# Design review: a minibinder for a Bacillota SprT-like protein

The binder covers a surface of short strands and loops on the SprT-like domain-containing protein of a Bacillota bacterium, where basic side chains lie among small polar residues and hydrophobic patches.

Target sequence: MTKRTDLPCSEQALRDLYAALRLKYFRGPAGEPLLPPPEAVRVEWSDRATASAGLCYPQQRIIRLSTHYHARFPQDVEATLLHEMIHLIVPGHGPEFYRWMERIRALGGRVQRYARERALPKRAVWSYTCLSCRRSYAYSRRLAYGGRRHYCTHCGPVSGRLVERRLEP

Starting 69-residue binder: MDIFEELAAEYYDVDVDEIEVFDVEFDGESYEVSYYIESENPDFDYNIENVAEVHQDGDDYTFEMIGNS

Modelled complex:
């Protein structure tokens, strides 16, 4: 497996980046650091992060960045890390999360709410085929009501009726 | 996988069809469960990975959200 040699930087470089970003963007009114010091947080690469660009475990003080995502988008390391650093103090993506993003951006930081893409593609389990044009739509999740409340965007709501099928592995 | 989807759906008060568990790891003491919530409820984020820790004690389960994307 050669994933480690394809990464944008070492784990030590990730921790050094955490330290720098902490001091640059996460300060209180008196200039005091608001996030835990680098030695109190684990910042690491993860092969198991297959859906997201990054994950934060705030109580364990762990930040993990997807090896899969950042092999494709190495330029996003700082943006992903800043996003997960907000989660050390703000759960979820409500108004307070957005206020932190705006604050970081006002200081010149590059932070984003959404990754460019899923780290790895979902495995499709369900297929929905248009009865008129035969176009197929594949999803990992089953649509409600067997897809009867959805329609083929090519054919529209009148002609674009869909038929559900479970895909075999 | 069905039990973990049921536990998450109960925790969030959503239909089980609105939960997709895509990874489960057992460390000998508890399960680490990765899932999406694909609800139309505006209180839930789309395309966000959630991680929960699930403990089993007999027939009793505890579900604790421990991380997210």
């Amino acid at each position: 497996m050669t994933k480690r040699t394809d990464l944008p930087c070492s784990e030590q470089a990730l921790r050094d980046l955490y330290a720098a970003l902490r001091l640059k963007y996460f300060r209180g009114p008196a200039g005091e650091p608001l996030l835990p010091p680098p030695e109190a947080v684990r910042v690491e690469w993860s092969d198991r992060a297959t859906a997201s660009a990054g994950l934060c475990y705030p109580q364990q003080r762990i930040i993990r960045l997807s090896t899969h995502y950042h092999a494709r988008f190495p330029q996003d390391v700082e943006a992903t890390l800043l996003h997960e650093m907000i989660h050390l103090i703000v759960p979820g993506h409500g108004p307070e999360f957005y206020r932190w993003m705006e604050r970081i951006r006002a200081l010149g930081g590059r932070v984003q709410r959404y990754a460019r893409e899923r780290a790895l593609p979902k495995r499709a389990v369900w297929s929905y085929t248009c009865l008129s044009c035969r176009r197929s739509y594949a999803y990992s999740r089953r649509l409600a009501y067997g897809g009867r409340r959805h329609y083929c965007t090519h054919c529209g709501p009148v002609s674009g009726r869909l038929v559900e099928r479970r895909l075999e592995p | 996988m069905d039990i973990f989807e049921e536990l998450a759906a109960e925790y969030y008060d959503v239909d089980v069809d609105e939960i997709e568990v895509f990874d489960v790891e057992f460390d000998g003491e508890s399960y680490e469960v990765s899932y999406y919530i694909e609800s139309e409820n505006p209180d839930f984020d789309y395309n966000i990975e959630n991680v929960a820790e699930v403990h089993q004690d007999g027939d009793d389960y505890t579900f604790e959200m421990i991380g997210n994307s």

At the outset, acidic binder residues meet target Arg48, Arg113, Lys122 and Arg141, while the binder's third and fourth strands cover target Leu55 to Tyr57. All structures and outcomes here are computed, and none has been checked by experiment. Each variant is made from, and compared with, the best design so far, called the template.

## Valine 16 to alanine, tyrosine 36 to phenylalanine, methionine 65 to lysine

Binder Tyr36, on the second strand, rests against target Ala51, Arg118 and Lys122 and hydrogen-bonds to Arg118. Binder Val16 and Met65 make no lasting contact.

This variant is predicted to bind more tightly and becomes the template. Phe36 keeps only target Ala51, the other edited residues stay free, and the binder shifts. The hydroxyl seems dispensable, though no single edit can be credited.

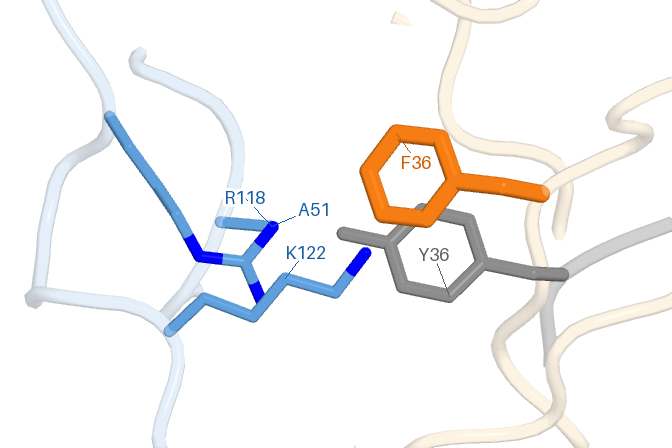
Tyrosine 36 to phenylalanine beside target Ala51, Arg118 and Lys122, with the old side chain gray, the new one orange and target residues blue. Only one of the repeated predictions is pictured each time, with dashes for its possible hydrogen bonds; some don't hold up in repeat predictions, and the text doesn't count them.

## Glutamate 20 to tyrosine

Binder Glu20, on the first strand, forms a salt bridge with target Lys122. Taken alone, this edit is expected to weaken binding greatly. No reliable complex emerges, perhaps because a bulky, neutral ring cannot replace the charge pair.

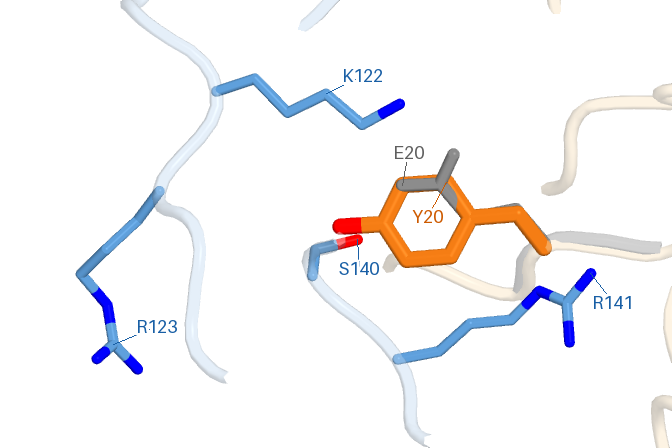
Glutamate 20 to tyrosine, overlaid on the template's pose near target Lys122, Arg123, Ser140 and Arg141.

## Glutamate 49 to leucine

Binder Glu49, in a loop, hydrogen-bonds to the backbone and side chain of target Ser52 and touches target Leu55. Against the template, the variant loses heavily on predicted affinity. Its placement is uncertain, plausibly because leucine's side chain cannot accept those hydrogen bonds.

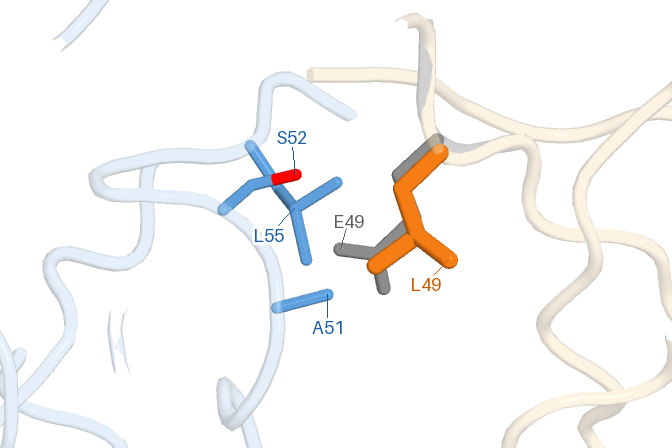
Glutamate 49 to leucine, overlaid on the template's pose near target Ala51, Ser52 and Leu55.

## Aspartate 43 to lysine

Binder Asp43 sits in a loop without a steady target partner. Reversing its charge probably makes little difference to modelled binding, and the template stays. Lys43 also finds no partner, which may explain the indifference.

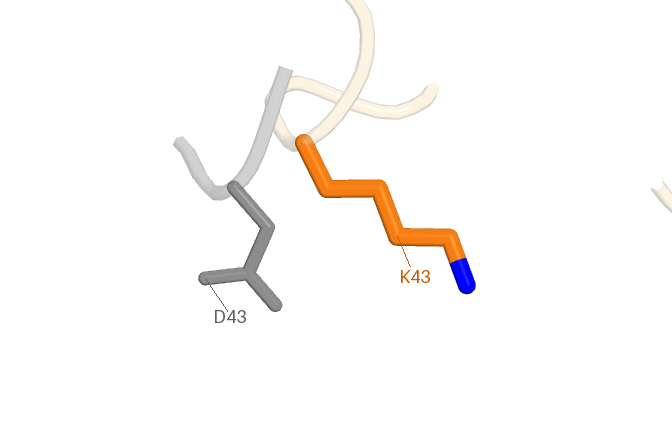
Aspartate 43 to lysine, with no target residue near enough to draw.

## Glutamate 20 to serine, glutamate 32 to phenylalanine, aspartate 45 to glutamate

Binder Glu32, on the second strand, pairs with target Arg48 and Arg64 and hydrogen-bonds to target Tyr57. Binder Glu20 pairs with target Lys122, and binder Asp45 meets target Arg113 and Tyr114.

The variant's predicted grip is far looser, with no dependable binding position. Removing acids from a basic surface is a likely cause, but the edits cannot be separated.

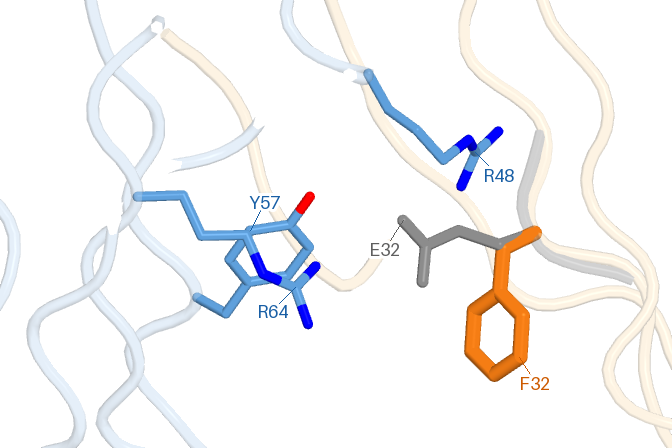
Glutamate 32 to phenylalanine, overlaid on the template's pose near target Arg48, Tyr57 and Arg64.

## Valine 51 to phenylalanine

Binder Val51, on the third strand, lies against target Tyr57. One would expect this variant to bind far more weakly than the template. It cannot be placed with confidence, suggesting that the ring is too large for this spot.

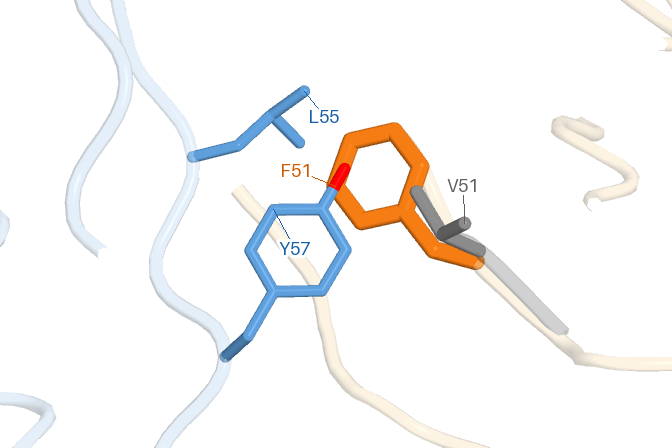
Valine 51 to phenylalanine, overlaid on the template's pose near target Leu55 and Tyr57.

## Glutamate 38 to leucine, asparagine 68 to serine

Binder Glu38, in a loop, pairs with target Lys122. Binder Asn68, on the fourth strand, hydrogen-bonds backbone to backbone with target Cys56.

This variant is computed to bind far more tightly, and both edits carry forward. Leu38 nestles against target Tyr139 and Leu143, its backbone bonding to target His150, while Ser68 preserves the Cys56 bond. The binder shifts: its Glu20 leaves target Lys122 for Ser140, and its Glu5 reaches target Arg141. The new hydrophobic contact plausibly helps, although neither edit is isolated here.

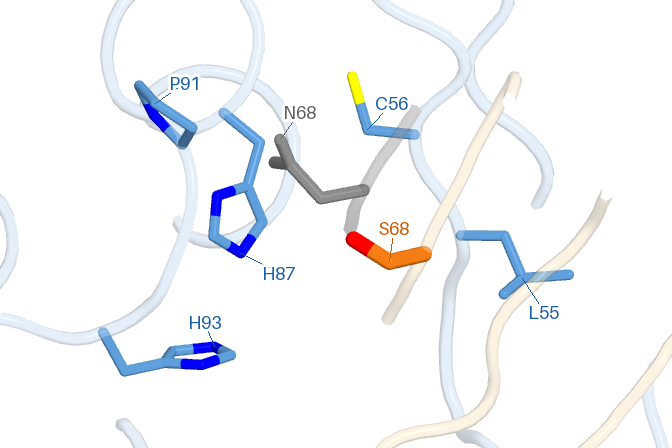
Asparagine 68 to serine beside target Leu55, Cys56, His87, Pro91 and His93.

## Aspartate 17 to serine

Binder Asp17, in a loop, only grazes target Arg141. On its own, the edit leaves predicted binding about level and is not kept. Ser17 bonds to Arg141 through its backbone, so the side chain may matter little.

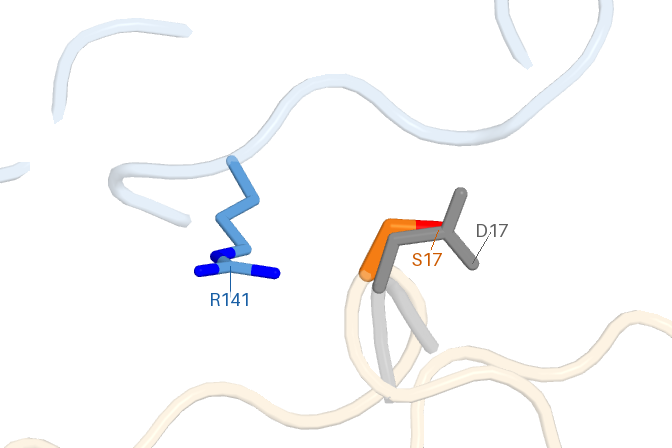
Aspartate 17 to serine beside target Arg141.

## Isoleucine 48 to valine

Binder Ile48, in a loop, leans on target His93. Against the template, the variant wins on predicted affinity and replaces it. Val48 merely brushes target His93 and Arg113, while binder Glu49 gains a hydrogen bond to target Thr50. The smaller side chain may let the loop settle more favorably.

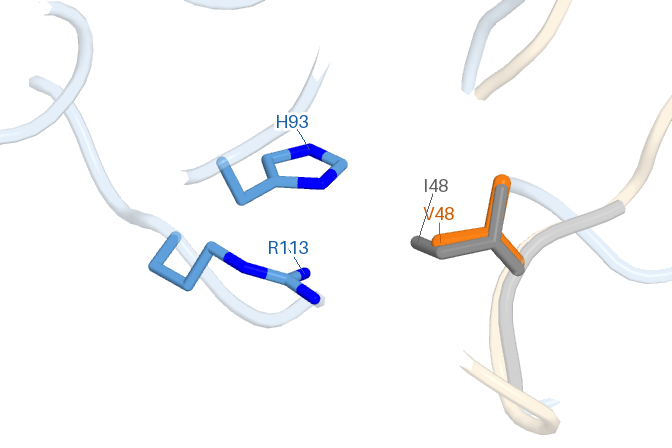
Isoleucine 48 to valine beside target His93 and Arg113.

## Aspartate 23 to asparagine, glutamate 40 to arginine

Binder Asp23, on the first strand, skims target Ala49, and binder loop residue Glu40 pairs with target Arg149. Together, the edits probably impair binding severely, by the prediction.

Asn23 has no stable contact. Arg40 reaches target His150 and Tyr151 but puts positive charge beside Arg149. Repulsion is a reasonable explanation, though the other edit may contribute.

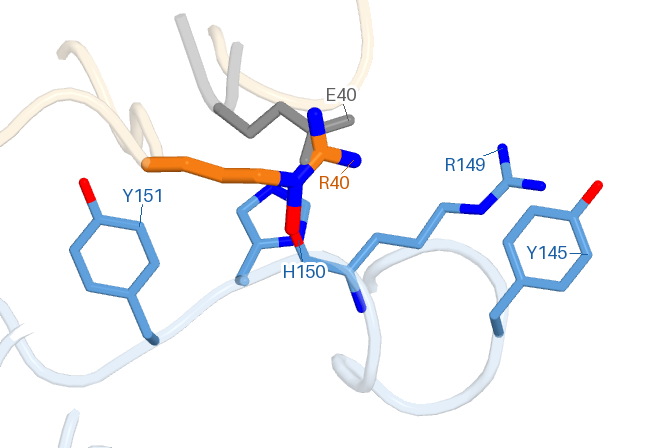
Glutamate 40 to arginine beside target Tyr145, Arg149, His150 and Tyr151.

## Glutamate 20 to tyrosine, on the current template

Binder Glu20 now lies against target Tyr139 and Ser140, hydrogen-bonding to the Ser140 side chain and the backbone of Ser140 and Arg141. The variant's modelled grip is far looser than before.

Tyr20 retains the packing but, of those bonds, only that to the Ser140 backbone. This target loop appears to prefer a compact carboxylate.

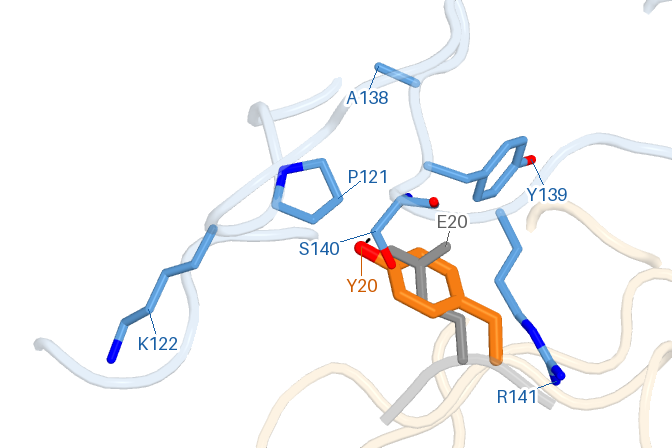
Glutamate 20 to tyrosine among target Tyr139, Ser140 and Arg141.

## Glutamate 20 to arginine, aspartate 23 to glycine, glutamate 49 to proline

Binder Glu20 holds target Tyr139 to Arg141, binder Asp23 grazes target Ala49, and binder Glu49 hydrogen-bonds along target Thr50 to Ser52. One would expect much weaker binding from this variant.

No trustworthy arrangement results. Losing both glutamates' hydrogen bonds could suffice, and glycine and proline may also disturb the binder's backbone.

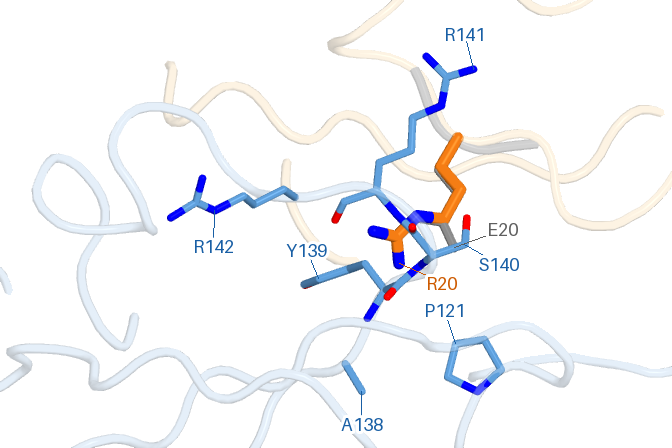
Glutamate 20 to arginine, overlaid on the template's pose near target Tyr139, Ser140, Arg141 and Arg142.

## Glutamate 20 to glutamine, isoleucine 66 to valine

Binder Glu20 bonds to target Ser140 and Arg141, while binder Ile66, on the fourth strand, touches target Tyr57. This variant is predicted to bind less tightly than the template.

Both new residues keep those contacts, but binder Phe36 trades target Ala51 and Arg118 for Pro121, and binder Glu49 loses its bond to target Thr50. These shifts or the missing charge may be responsible.

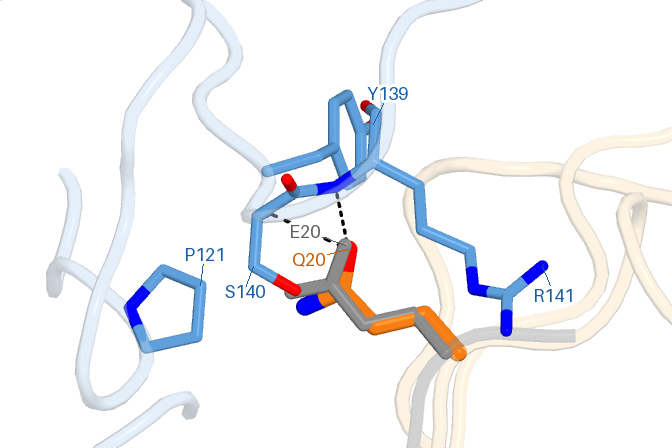
Glutamate 20 to glutamine beside target Pro121, Tyr139, Ser140 and Arg141.

## Glutamate 20 to glutamine, glutamate 25 to aspartate

On the binder's first strand, Glu20 engages target Ser140 and Arg141, and Glu25 pairs with target Arg48. Taken together, the edits may well weaken binding, according to the prediction.

Gln20 and Asp25 keep these partners, yet binder Phe36 again loses target Ala51, and binder Glu49 loses target Thr50. The shared edit suggests that charge matters at position 20, though glutamine is never tried alone.

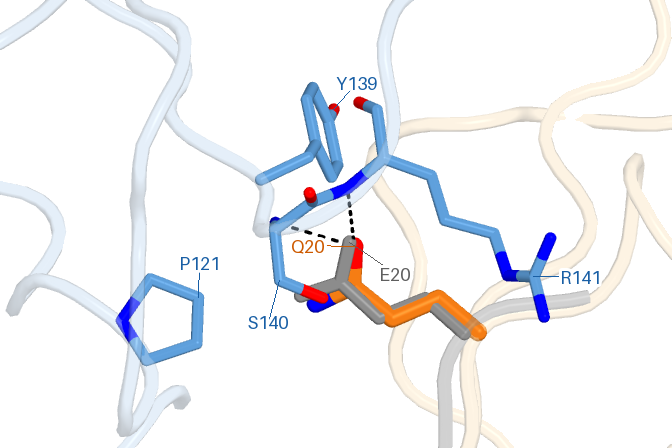
Glutamate 20 to glutamine in this variant, near target Pro121, Tyr139, Ser140 and Arg141.

## Glutamate 40 to leucine, serine 68 to leucine

Binder Glu40 forms a salt bridge with target Arg149, and binder Ser68 shares a backbone bond with target Cys56. The variant roughly ties the template on predicted affinity and is not adopted.

Leu40 contacts target Tyr145, Arg149 and His150. Leu68 keeps the backbone bond and adds target Pro58 and His87. Extra packing may offset the lost salt bridge.

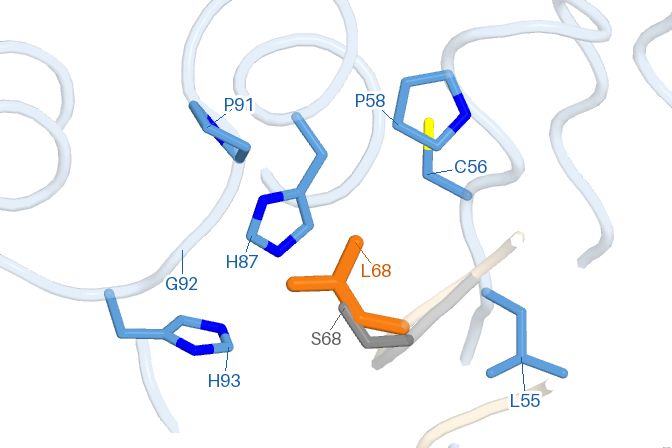
Serine 68 to leucine beside target Cys56, Pro58 and His87.

## Leucine 38 to glutamine

Binder Leu38 sits against target Tyr139 and Leu143, with a backbone bond to target His150. The edit probably impairs modelled binding sharply. Gln38 scarcely reaches Leu143, and binder Glu20 loses some of its hold, suggesting that a nonpolar side chain steadies this region.

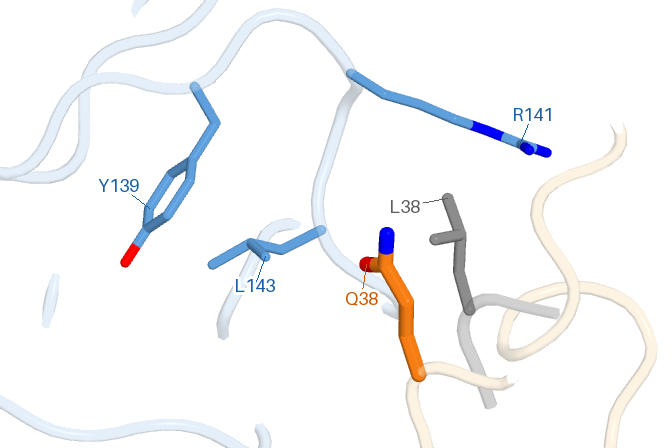
Leucine 38 to glutamine beside target Tyr139, Arg141 and Leu143.

## The resulting design

The best design carries valine 16 to alanine, tyrosine 36 to phenylalanine, glutamate 38 to leucine, isoleucine 48 to valine, methionine 65 to lysine and asparagine 68 to serine. It is predicted to bind far more tightly than the start, through a confidently modelled interface.

Final sequence: MDIFEELAAEYYDVDADEIEVFDVEFDGESYEVSYFILSENPDFDYNVENVAEVHQDGDDYTFEKIGSS

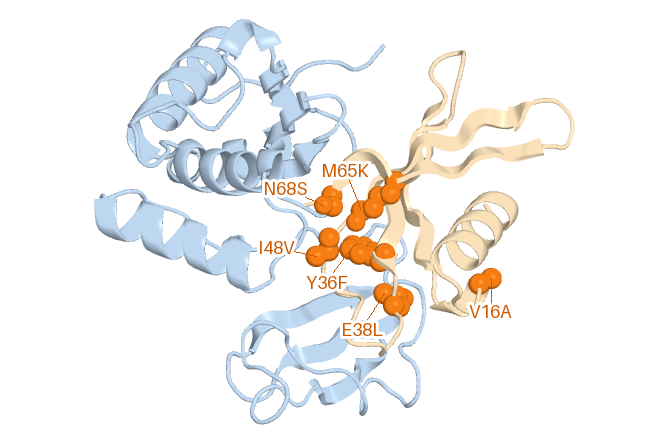
The final complex, with the target pale blue, the binder pale orange and side chains changed from the start as orange spheres.

## What this target wants

The predictions favor glutamate at binder positions 20 and 49, hydrogen-bonding to the target loops around Ser140 and Ser52, and leucine at 38 against target Tyr139 and Leu143. They favor compact valines at 48 and 51 and accommodate phenylalanine at 36. Acids at binder positions 25, 32, 40 and 45 complement target arginines, although their individual worth is unresolved. Position 68 bonds through its backbone and appears to tolerate different side chains.

The same predictions argue against replacing either anchoring glutamate, putting a large ring at 51 or making 38 polar. Less certainly, they discourage stripping the acid from 32 or placing positive charge beside target Arg149.